# Problems in Binding a Bacterial Kinase: A Two-Helix Minibinder

An aspartate in one of the target's helices gives this site much of its character: it is a negative charge with hydrophobic neighbours, and a binder must satisfy both. The target is the OspG kinase domain-containing protein from Citrobacter youngae, and the binder is a 68-residue minibinder. Every structure and every outcome here is a computed prediction; nothing was measured in an assay.

Target sequence: MISLGKFLGGGWDGKVYEDKNHPGFVLKFSAAATAIDLKTEVELFNCYYGENSAVLLNEKTIRMKKISGIPLDEIEGKIFPANAIEKFNEMICKLGDNAIMHQDFHPGNILYDANKNTFNPIDFSNKYGIFFSESEDHPCFTSSADRKSAINKIDENNYIDYITFINDHIL

Starting binder sequence: MLTKKEKLKIVEDIYLFVFDTLNSIVKEIKENNGPEESRKMVYKVSKKFFPILQALGEILDEIEKLPD

Predicted starting complex, target first:
Amino acid sequence: MISLGKFLGGGWDGKVYEDKNHPGFVLKFSAAATAIDLKTEVELFNCYYGENSAVLLNEKTIRMKKISGIPLDEIEGKIFPANAIEKFNEMICKLGDNAIMHQDFHPGNILYDANKNTFNPIDFSNKYGIFFSESEDHPCFTSSADRKSAINKIDENNYIDYITFINDHIL
Amino acid sequence: MLTKKEKLKIVEDIYLFVFDTLNSIVKEIKENNGPEESRKMVYKVSKKFFPILQALGEILDEIEKLPD
């Protein structure tokens, strides 16, 4: 039985609500996504956050753990500790370690949990598209030059913008 | 002659097979290797699999545009 709680956000891809019957979980509805899109999102989420973190309830609905934090595009003021850039890079590396090609990587899909000092991605997708062909180098290679080269092939301005934003908002 | 729905089902099944195979390989790599070696191995495997997944995704996009 699905019971909707508080509306948490939405976009072209779908809508997210708190799960009234499962505290600590959210319900993600997608009107436009195919079953393959939702199934793969669930599998990527579980790769990143651990087994049983998400489950496909039906062709249009995912139940998943509520990820803690505030979206980067909603953060105001200086809140980051000195090592926040290292933590952001750890997120990038973890995505690569799990073979996640996050094609919708923008500030609204990255949550920052100030209590844990973690950057937590949401809205996973290895959607069909051109982004994959531009990512010949993985951003998680060990050198900063290798990491910048991989991001340059995907979206150099996004990585630089994230690092600049974080650096400008360090306590 | 296959319908749009039948074409989608076939290509979706192939996509999921490739996707699940990649995830299984990644899991095996991580269970049997240290973090630095796993990262390098996953990158090499990802470079082989991602172009295939992208091509299948583009094919799915083209099929979705067909009339019912």
């Amino acid at each position: 039985m699905i019971s909707l709680g508080k509306f948490l956000g939405g976009g072209w891809d779908g809508k997210v609500y708190e799960d009234k019957n499962h505290p600590g979980f959210v319900l993600k509805f997608s009107a436009a996504a195919t079953a393959i899109d939702l199934k793969t999102e669930v599998e990527l989420f579980n790769c990143y956050y651990g087994e049983n973190s998400a489950v496909l309830l039906n062709e249009k609905t995912i139940r998943m753990k509520k990820i803690s934090g505030i979206p980067l595009d909603e953060i105001e003021g200086k809140i980051f500790p000195a090592n926040a850039i290292e933590k952001f890079n750890e997120m990038i590396c973890k995505l690569g370690d799990n073979a996640i090609m996050h094609q919708d990587f923008h500030p609204g899909n990255i949550l920052y949990d100030a209590n844990k000092n973690t950057f937590n991605p949401i809205d996973f997708s290895n959607k069909y598209g051109i982004f994959f062909s531009e990512s010949e180098d993985h951003p998680c290679f060990t050198s900063s030059a290798d990491r910048k080269s991989a991001i340059n092939k995907i979206d150099e301005n996004n990585y630089i913008d994230y690092i600049t934003f974080i650096n400008d908002h360090i306590l | 002659m296959l319908t749009k729905k039948e074409k989608l089902k076939i290509v979706e099944d192939i996509y999921l097979f490739v996707f699940d195979t990649l995830n299984s390989i990644v899991k095996e790599i991580k269970e049997n290797n240290g973090p630095e070696e796993s990262r390098k191995m996953v990158y090499k495997v990802s470079k082989k699999f991602f172009p295939i997944l992208q091509a299948l995704g583009e094919i799915l996009d083209e099929i979705e545009k067909l009339p019912d």

That aspartate is the target's Asp97. In the starting model, Arg39 on binder helix 2 forms a salt bridge with it and packs on Cys93 and Cys140. Nearby, Phe50 of helix 2 packs on the target's Ala99, Met101 and Phe132. Helix 1 lays Glu12, Tyr15 and Leu16 on Ile36, and Phe19 on Thr40, Glu43 and Leu44. Asp20 sits close to Glu43, a like charge. In each trial, replacements are made in the best design so far.

## 1. p.Pro51Tyr and p.Glu64Tyr

Both positions are on binder helix 2. Pro51 has no steady contact with the target, and Glu64 only grazes Thr34. What do two tyrosines do here?

Result: The variant is predicted to bind far worse, so the starting design remains the best design so far. The model finds no dependable placement for either tyrosine, and the contacts offer no explanation.

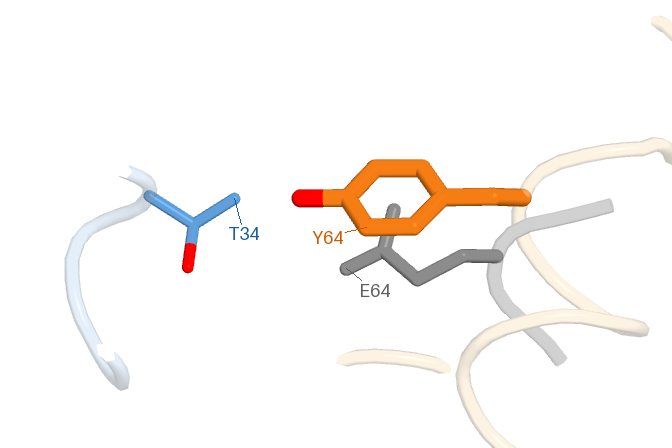
Close-up of p.Glu64Tyr with the target's Thr34; the old side chain is gray, the new one orange and the target's residues blue. Throughout, dashed lines are the polar contacts of just the one model drawn; the discussion ignores those that don't recur across predictions.

## 2. p.Asp20Tyr

Asp20, on helix 1, lies near the target's Glu43, and both are negative. How does a neutral aromatic residue compare?

Result: Predicted binding is improved, and p.Asp20Tyr is carried forward. Tyr20 packs on Glu43, and the binder's Lys27 gains a salt bridge with the same residue. Gln54 and Asp61 lose their contacts with Gly129 and Tyr128. Removing the like charge probably helps.

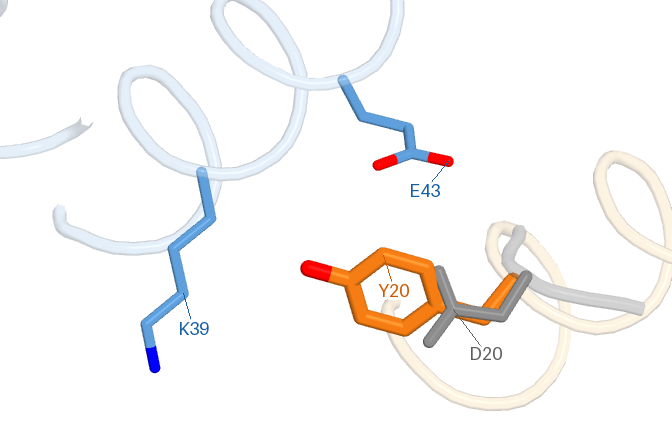
Close-up of p.Asp20Tyr with the target's Lys39 and Glu43.

## 3. p.Arg39Met and p.Leu60His

On helix 2, Arg39 packs on Cys93 and holds its salt bridge with Asp97, while Leu60 lightly meets Ile36. Can methionine and histidine take over?

Result: This variant ranks far lower, and the best design so far stands. Neither new side chain is placed with confidence. Methionine has no charge to offer Asp97, a likely part of the loss, though the two replacements cannot be separated.

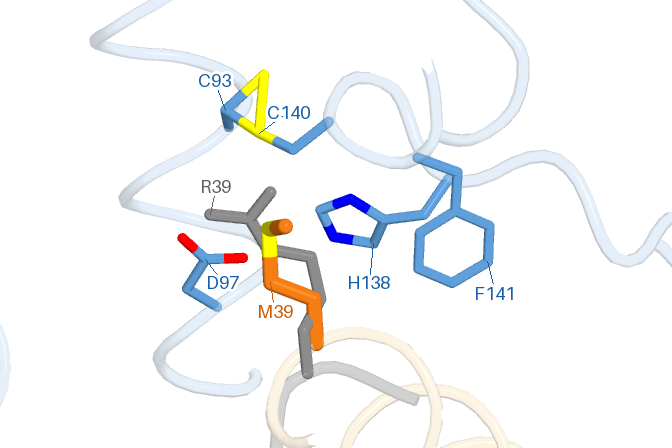
Close-up of p.Arg39Met with the target's Cys93, Asp97, His138, Cys140 and Phe141.

## 4. p.Glu12Met

Glu12, on helix 1, packs on the target's Ile36. Would a hydrophobic side chain suit that neighbour better?

Result: By the model, the variant is far less likely to bind, and Glu12 is kept. No reliable pose emerges for Met12. Since methionine and isoleucine are both nonpolar, the listed contact does not explain the drop.

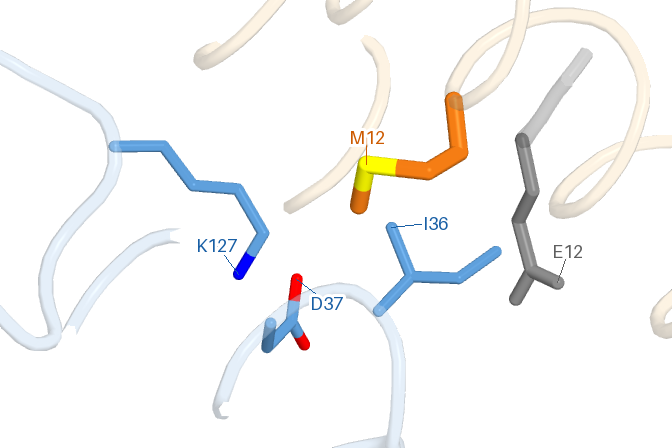
Close-up of p.Glu12Met with the target's Ile36, Asp37 and Lys127.

## 5. p.Phe50Trp

Phe50, on helix 2, packs on Ala99, Met101 and Phe131 of the target. What happens when the aromatic ring system gets larger?

Result: Predicted binding is much reduced, so Phe50 stays. Trp50 packs on Met101 and Ile130 instead. Leu16 gains Lys39, but Leu22 loses Ala99 and Lys27 loses its salt bridge with Glu43. Tryptophan's extra bulk may be hard to fit here.

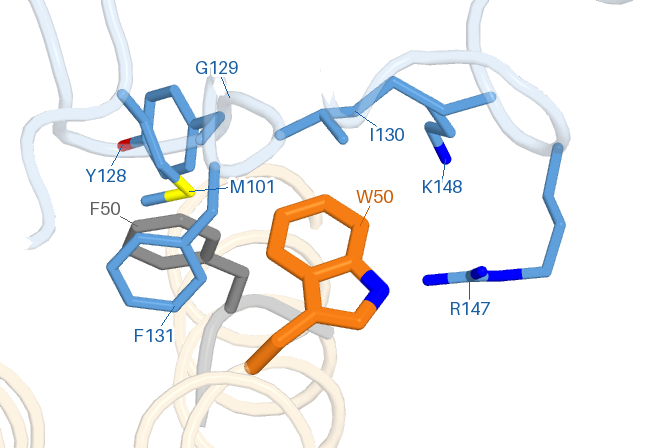
Close-up of p.Phe50Trp with the target's Met101, Tyr128, Gly129, Ile130, Phe131, Arg147 and Lys148.

## 6. p.Leu16Tyr, p.Phe19Tyr, p.Arg39Phe and p.Val42Met

On helix 1, Leu16 packs on Ile36, and Phe19 on Thr40, Glu43, Leu44 and Asn126. On helix 2, Arg39 pairs with Asp97 and packs on Cys93, and Val42 packs on Ala99. How does the interface take four replacements at once?

Result: The variant ranks far below the best design so far, which is unchanged. None of the four new side chains has a trustworthy position. The set removes the positive partner of Asp97, but no single replacement can be blamed.

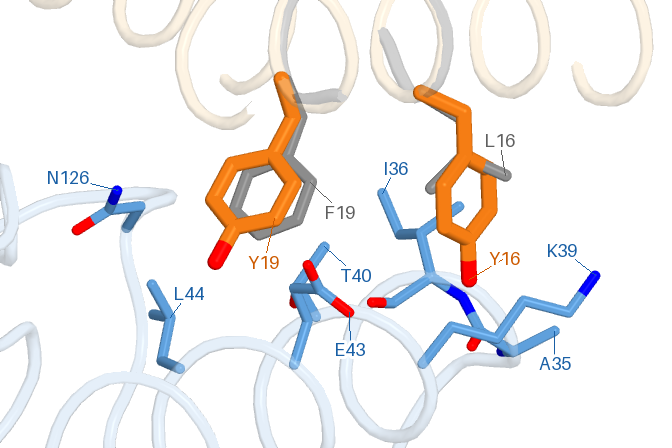
Close-up of p.Phe19Tyr and p.Leu16Tyr, laid onto the earlier design's pose, with the target's Ala35, Ile36, Lys39, Thr40, Glu43, Leu44 and Asn126.

## 7. p.Phe50Met

Phe50 again meets Ala99, Met101 and Phe131. Is a flexible, nonpolar side chain enough in its place?

Result: The variant is predicted to bind worse, and Phe50 is retained. Met50 still packs on Ala99 and Phe131 but loses Met101. Elsewhere, Asp61 gains Tyr128 and Arg39 loses Cys93. Methionine is nonpolar but lacks the aromatic ring, which may matter here.

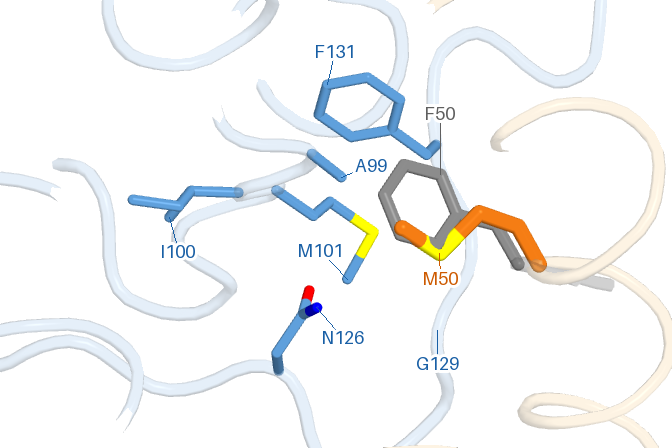
Close-up of p.Phe50Met with the target's Ala99, Ile100, Met101, Asn126, Gly129 and Phe131.

## 8. p.Tyr20Lys, p.Glu31Lys, p.Val42Ile and p.Gly57Ala

Tyr20 packs on Glu43 from helix 1, where Glu31 touches nothing steadily. On helix 2, Val42 packs on Ala99, and Gly57 slightly touches Lys127 and Tyr128. What is the combined effect?

Result: Predicted binding falls far below that of the best design so far, which stands. The model settles on no clear pose, so the contacts cannot show which replacement matters.

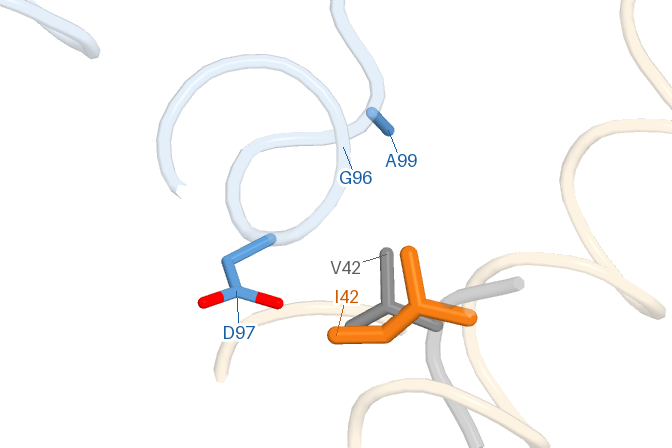
Close-up of p.Val42Ile with the target's Gly96, Asp97 and Ala99.

## 9. p.Tyr15Glu

Tyr15, on helix 1, packs on Ile36 and hydrogen-bonds to the backbone of Asn126 and Lys127 in the target. Can a charged residue do this work?

Result: It is far less likely to bind, by the model, and Tyr15 remains. Glu15 has no confident placement. Glutamate offers no aromatic surface to Ile36, which plausibly contributes.

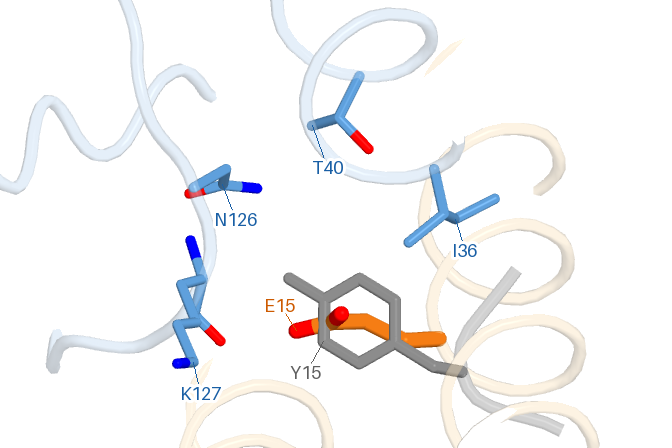
Close-up of p.Tyr15Glu with the target's Ile36, Thr40, Asn126 and Lys127.

## 10. p.Tyr20Lys and p.Glu58Lys

Tyr20 packs on Glu43, while Glu58 on helix 2 has only a light contact with Tyr128. Does adding positive charge help against an acidic residue?

Result: The pair ranks far lower and is not carried forward. Lys20 scarcely reaches Glu43, and Lys58 has no steady contact. Tyr43 gains Ser133 and Asp61 gains Tyr128, but Lys27 loses its salt bridge with Glu43. Opposite charge at position 20 apparently does not make up for the lost packing, though Lys58 may share the blame.

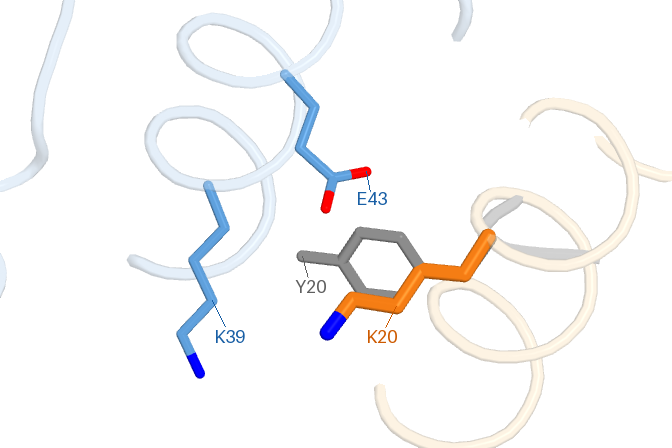
Close-up of p.Tyr20Lys with the target's Lys39 and Glu43.

## 11. p.Lys47Tyr

Lys47, on helix 2, packs on the target's Glu134 and forms a salt bridge with it. Could tyrosine replace that charged contact?

Result: Predicted binding is reduced, so Lys47 stays. Tyr47 makes no steady contact. Lys27 switches its salt bridge from Glu43 to the target's Glu51, and Leu22 loses Ala99. Losing the charge pair with nothing in return is a likely cause.

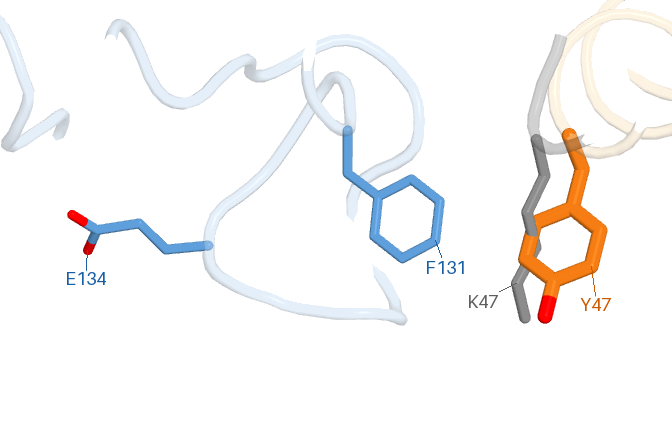
Close-up of p.Lys47Tyr with the target's Phe131 and Glu134.

## 12. p.Leu22Met, p.Asn23Tyr, p.Val26Met and p.Phe50Lys

On helix 1, Leu22 packs on Ala99, Asn23 packs on and hydrogen-bonds to Glu43, and Val26 packs on Asn98. Phe50 on helix 2 covers Ala99, Met101 and Phe131. What follows from changing all four?

Result: The variant is predicted to bind far worse, and the best design so far is kept. No new side chain is confidently placed. A charged Lys50 suits nonpolar neighbours poorly, a possible factor among four.

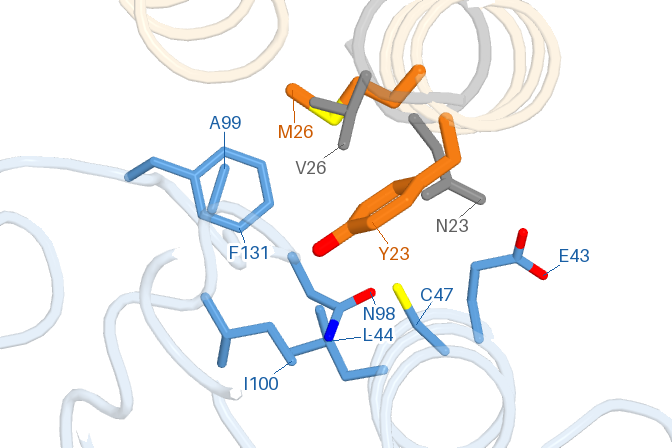
Close-up of p.Asn23Tyr and p.Val26Met with the target's Glu43, Leu44, Cys47, Asn98, Ala99, Ile100 and Phe131.

## 13. p.Tyr15Met, p.Arg39Lys, p.Ser46Leu and p.Gln54Glu

Tyr15 packs on Ile36 and bonds to the backbone of Asn126 and Lys127. On helix 2, Arg39 pairs with Asp97 and packs on Cys93, Ser46 just meets Ala99, and Gln54 packs on Met101. Can the interface absorb these changes?

Result: It ranks far lower, leaving the best design so far in place. The pose is again unreliable. Arg39Lys preserves positive charge, so charge alone does not account for the result, and the four effects remain entangled.

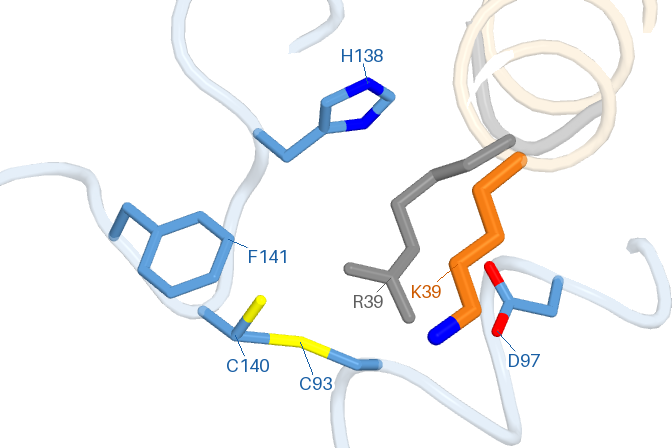
Close-up of p.Arg39Lys, laid onto the earlier design's pose, with the target's Cys93, Asp97, His138, Cys140 and Phe141.

## 14. p.Asn23Met and p.Lys47Met

Asn23 packs on and hydrogen-bonds to Glu43; Lys47 packs on and forms a salt bridge with Glu134. What if both polar side chains become methionine?

Result: The variant is more likely to bind, by the model, and both replacements are carried forward. Met23 packs on Glu43 and Leu44, and Met47 on Phe132. The pose shifts, and Lys27 loses its salt bridge with Glu43. New nonpolar contacts may outweigh the lost polar ones, but the pair shares the credit.

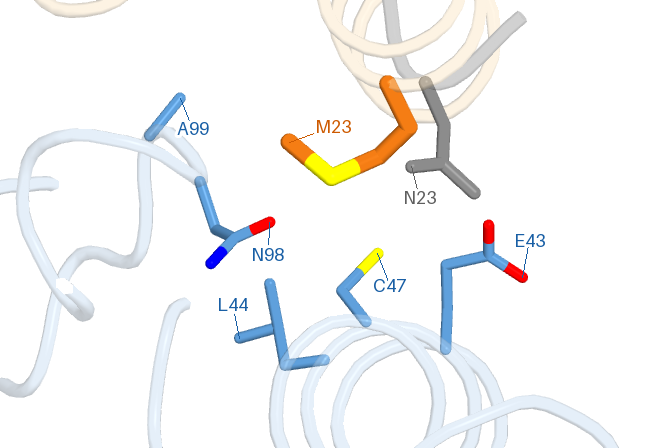
Close-up of p.Asn23Met with the target's Glu43, Leu44, Cys47, Asn98 and Ala99.

## 15. p.Arg39Phe and p.Tyr43Gln

Arg39 now pairs with Asp97 and packs on Phe141; Tyr43, also on helix 2, has no steady contact. Is an aromatic residue useful at position 39?

Result: Predicted binding is worse, and neither replacement is kept. Phe39 packs on Asp97 and His138, while Gln43 makes slight contact with Ser135 and His138. Phenylalanine cannot answer the charge of Asp97, a probable cost.

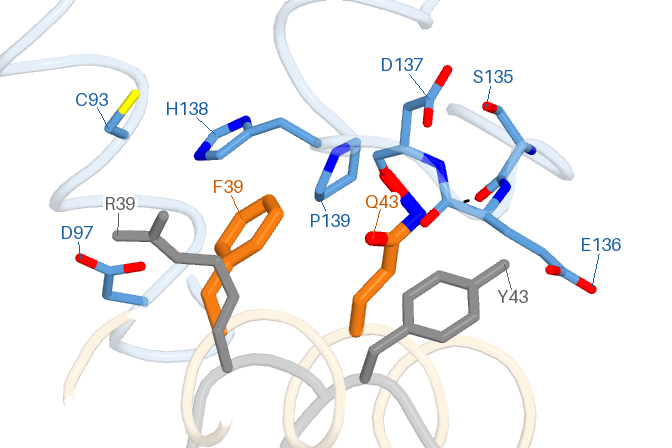
Close-up of p.Tyr43Gln and p.Arg39Phe with the target's Cys93, Asp97, Ser135, Glu136, Asp137, His138 and Pro139.

## 16. p.Lys30Gln, p.Arg39Leu, p.Tyr43Trp and p.Asp61Glu

Lys30, on helix 1, hydrogen-bonds to Asn98. On helix 2, Arg39 keeps its contacts with Asp97 and Phe141, Tyr43 has none that is steady, and Asp61 packs on and hydrogen-bonds to Tyr128. How does this set compare?

Result: The variant ranks far below the best design so far, which does not change. No side chain in the set is placed reliably. Leucine leaves Asp97 without its charged partner, but the other three replacements may also contribute.

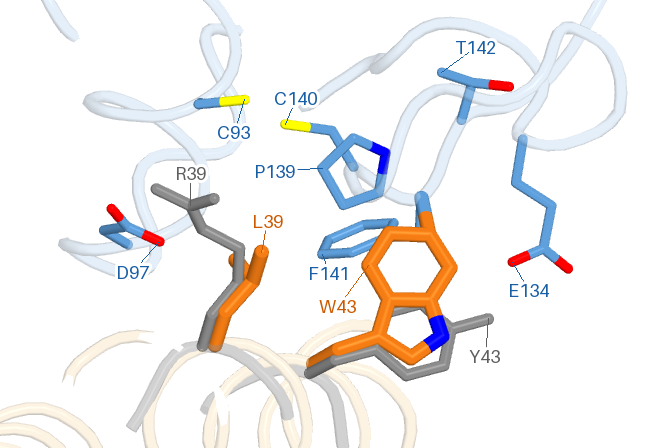
Close-up of p.Tyr43Trp and p.Arg39Leu with the target's Cys93, Asp97, Glu134, Pro139, Cys140, Phe141 and Thr142.

## 17. p.Arg39Lys and p.Phe50Tyr

Arg39 pairs with Asp97 and packs on Phe141; Phe50 packs on Ala99, Met101 and Phe132. Do these two close relatives serve as well?

Result: The variant is predicted to bind worse, so both original residues stay. Lys39 packs on Asp97 and His138 without a salt bridge. Tyr50 hydrogen-bonds to Asn126 and to the backbone of Ala99, and packs on Met101, Asn126, Gly129 and Phe132. Those added bonds do not bring a better ranking, and the contacts do not settle why.

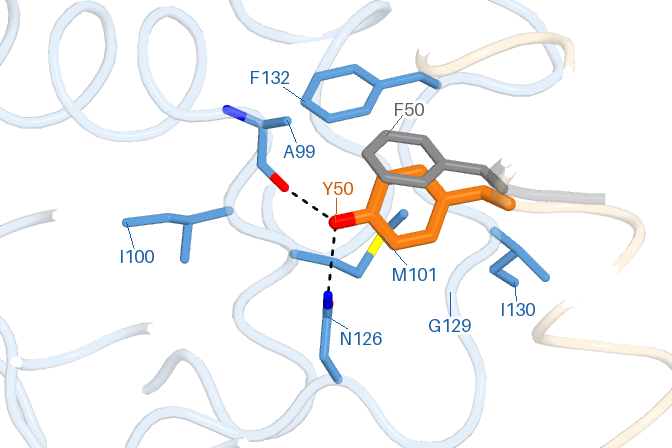
Close-up of p.Phe50Tyr with the target's Ala99, Ile100, Met101, Asn126, Gly129, Ile130 and Phe132.

## 18. p.Tyr20Lys and p.Lys40Glu

Tyr20 packs on Glu43, and Lys40 on helix 2 has a faint contact with Asp146. What does swapping in these charges do?

Result: Predicted binding drops by a large margin, and the best design so far is retained. Neither Lys20 nor Glu40 has a steady contact, and Met23 loses Leu44. The lost tyrosine packing is a likely contributor, but Glu40 also changes the charge near Asp146.

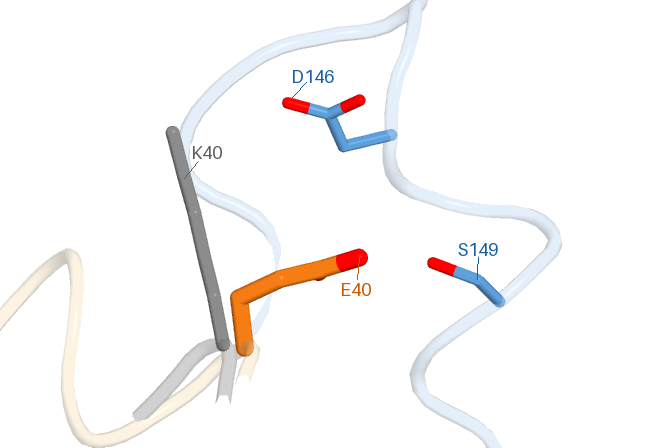
Close-up of p.Lys40Glu with the target's Asp146 and Ser149.

## 19. p.Leu16Glu, p.Val42Ile, p.Lys44Glu and p.Leu60Thr

Leu16 packs on Ile36 and Lys39 from helix 1. On helix 2, Val42 packs on Ala99, Lys44 has no steady contact, and Leu60 only brushes Ile36. Where does this combination rank?

Result: It ranks higher, and all four replacements are carried forward. Glu16 forms a salt bridge with Lys39, and Ile42 packs on Asp97 and Ala99. Glu44 touches nothing steadily; Thr60 lightly meets Lys127. The pose shifts: Tyr20 gains Lys39, while Lys30 and Tyr43 gain hydrogen bonds to the backbone of Asp97 and Glu134. Val26 loses Asn98. The new opposite-charge pair probably helps, but the four are untested apart.

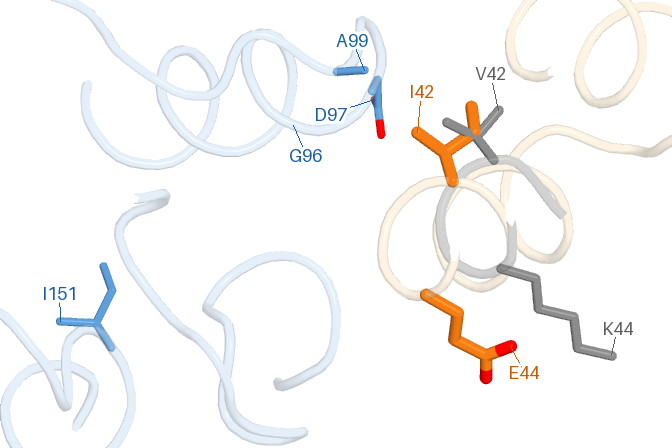
Close-up of p.Val42Ile and p.Lys44Glu with the target's Gly96, Asp97, Ala99 and Ile151.

## The overall best design

The variant from trial 19 is the overall best. It is predicted to bind far better than the starting design, with a confidently modelled interface.

Final binder sequence: MLTKKEKLKIVEDIYEFVFYTLMSIVKEIKENNGPEESRKMIYEVSMKFFPILQALGEITDEIEKLPD

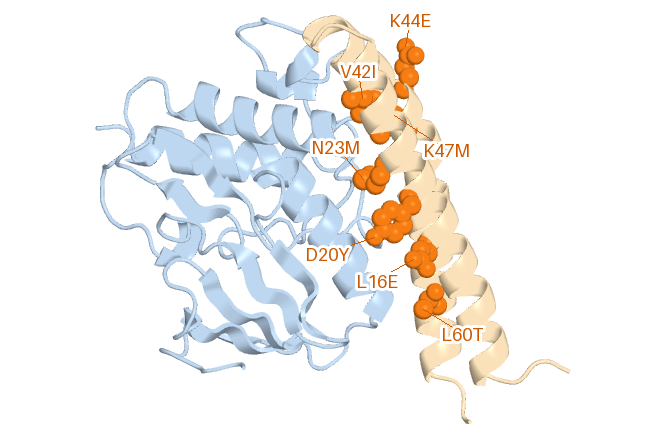
The whole final complex, with the target pale blue, the binder pale orange and the side chains that differ from the start shown as orange spheres.

## What this target wants from a binder

The predictions favor a binder that matches charges at the edges of nonpolar contacts. On helix 1, position 20 favors tyrosine beside the target's Glu43: replacing aspartate there is the one improvement tested alone. Lysine ranks far lower in all three trials, though always in company. Tyr15 also looks important; glutamate alone is far worse, and methionine fails within a group. Glu12 should stay, since methionine alone is far worse, for reasons the contacts do not reveal.

On helix 2, position 50 favors phenylalanine against Ala99, Met101 and Phe131. Tryptophan and methionine each rank lower alone; tyrosine and lysine do so in combinations. Position 39 favors arginine, facing Asp97 and Phe141. Methionine, phenylalanine, leucine and even lysine all accompany lower rankings, but none is tested alone.

Other lessons are more tentative. Methionines at 23 and 47 arrive together in an improvement, whereas tyrosine alone at 47 is worse. Glu16, facing Lys39, and Ile42, against Ala99, belong to another successful set, although Ile42 also appears in one that ranks far lower. The predictions advise against placing an acid beside Glu43, removing the positive charge facing Asp97, or trading Phe50 for a larger, more flexible or more polar side chain.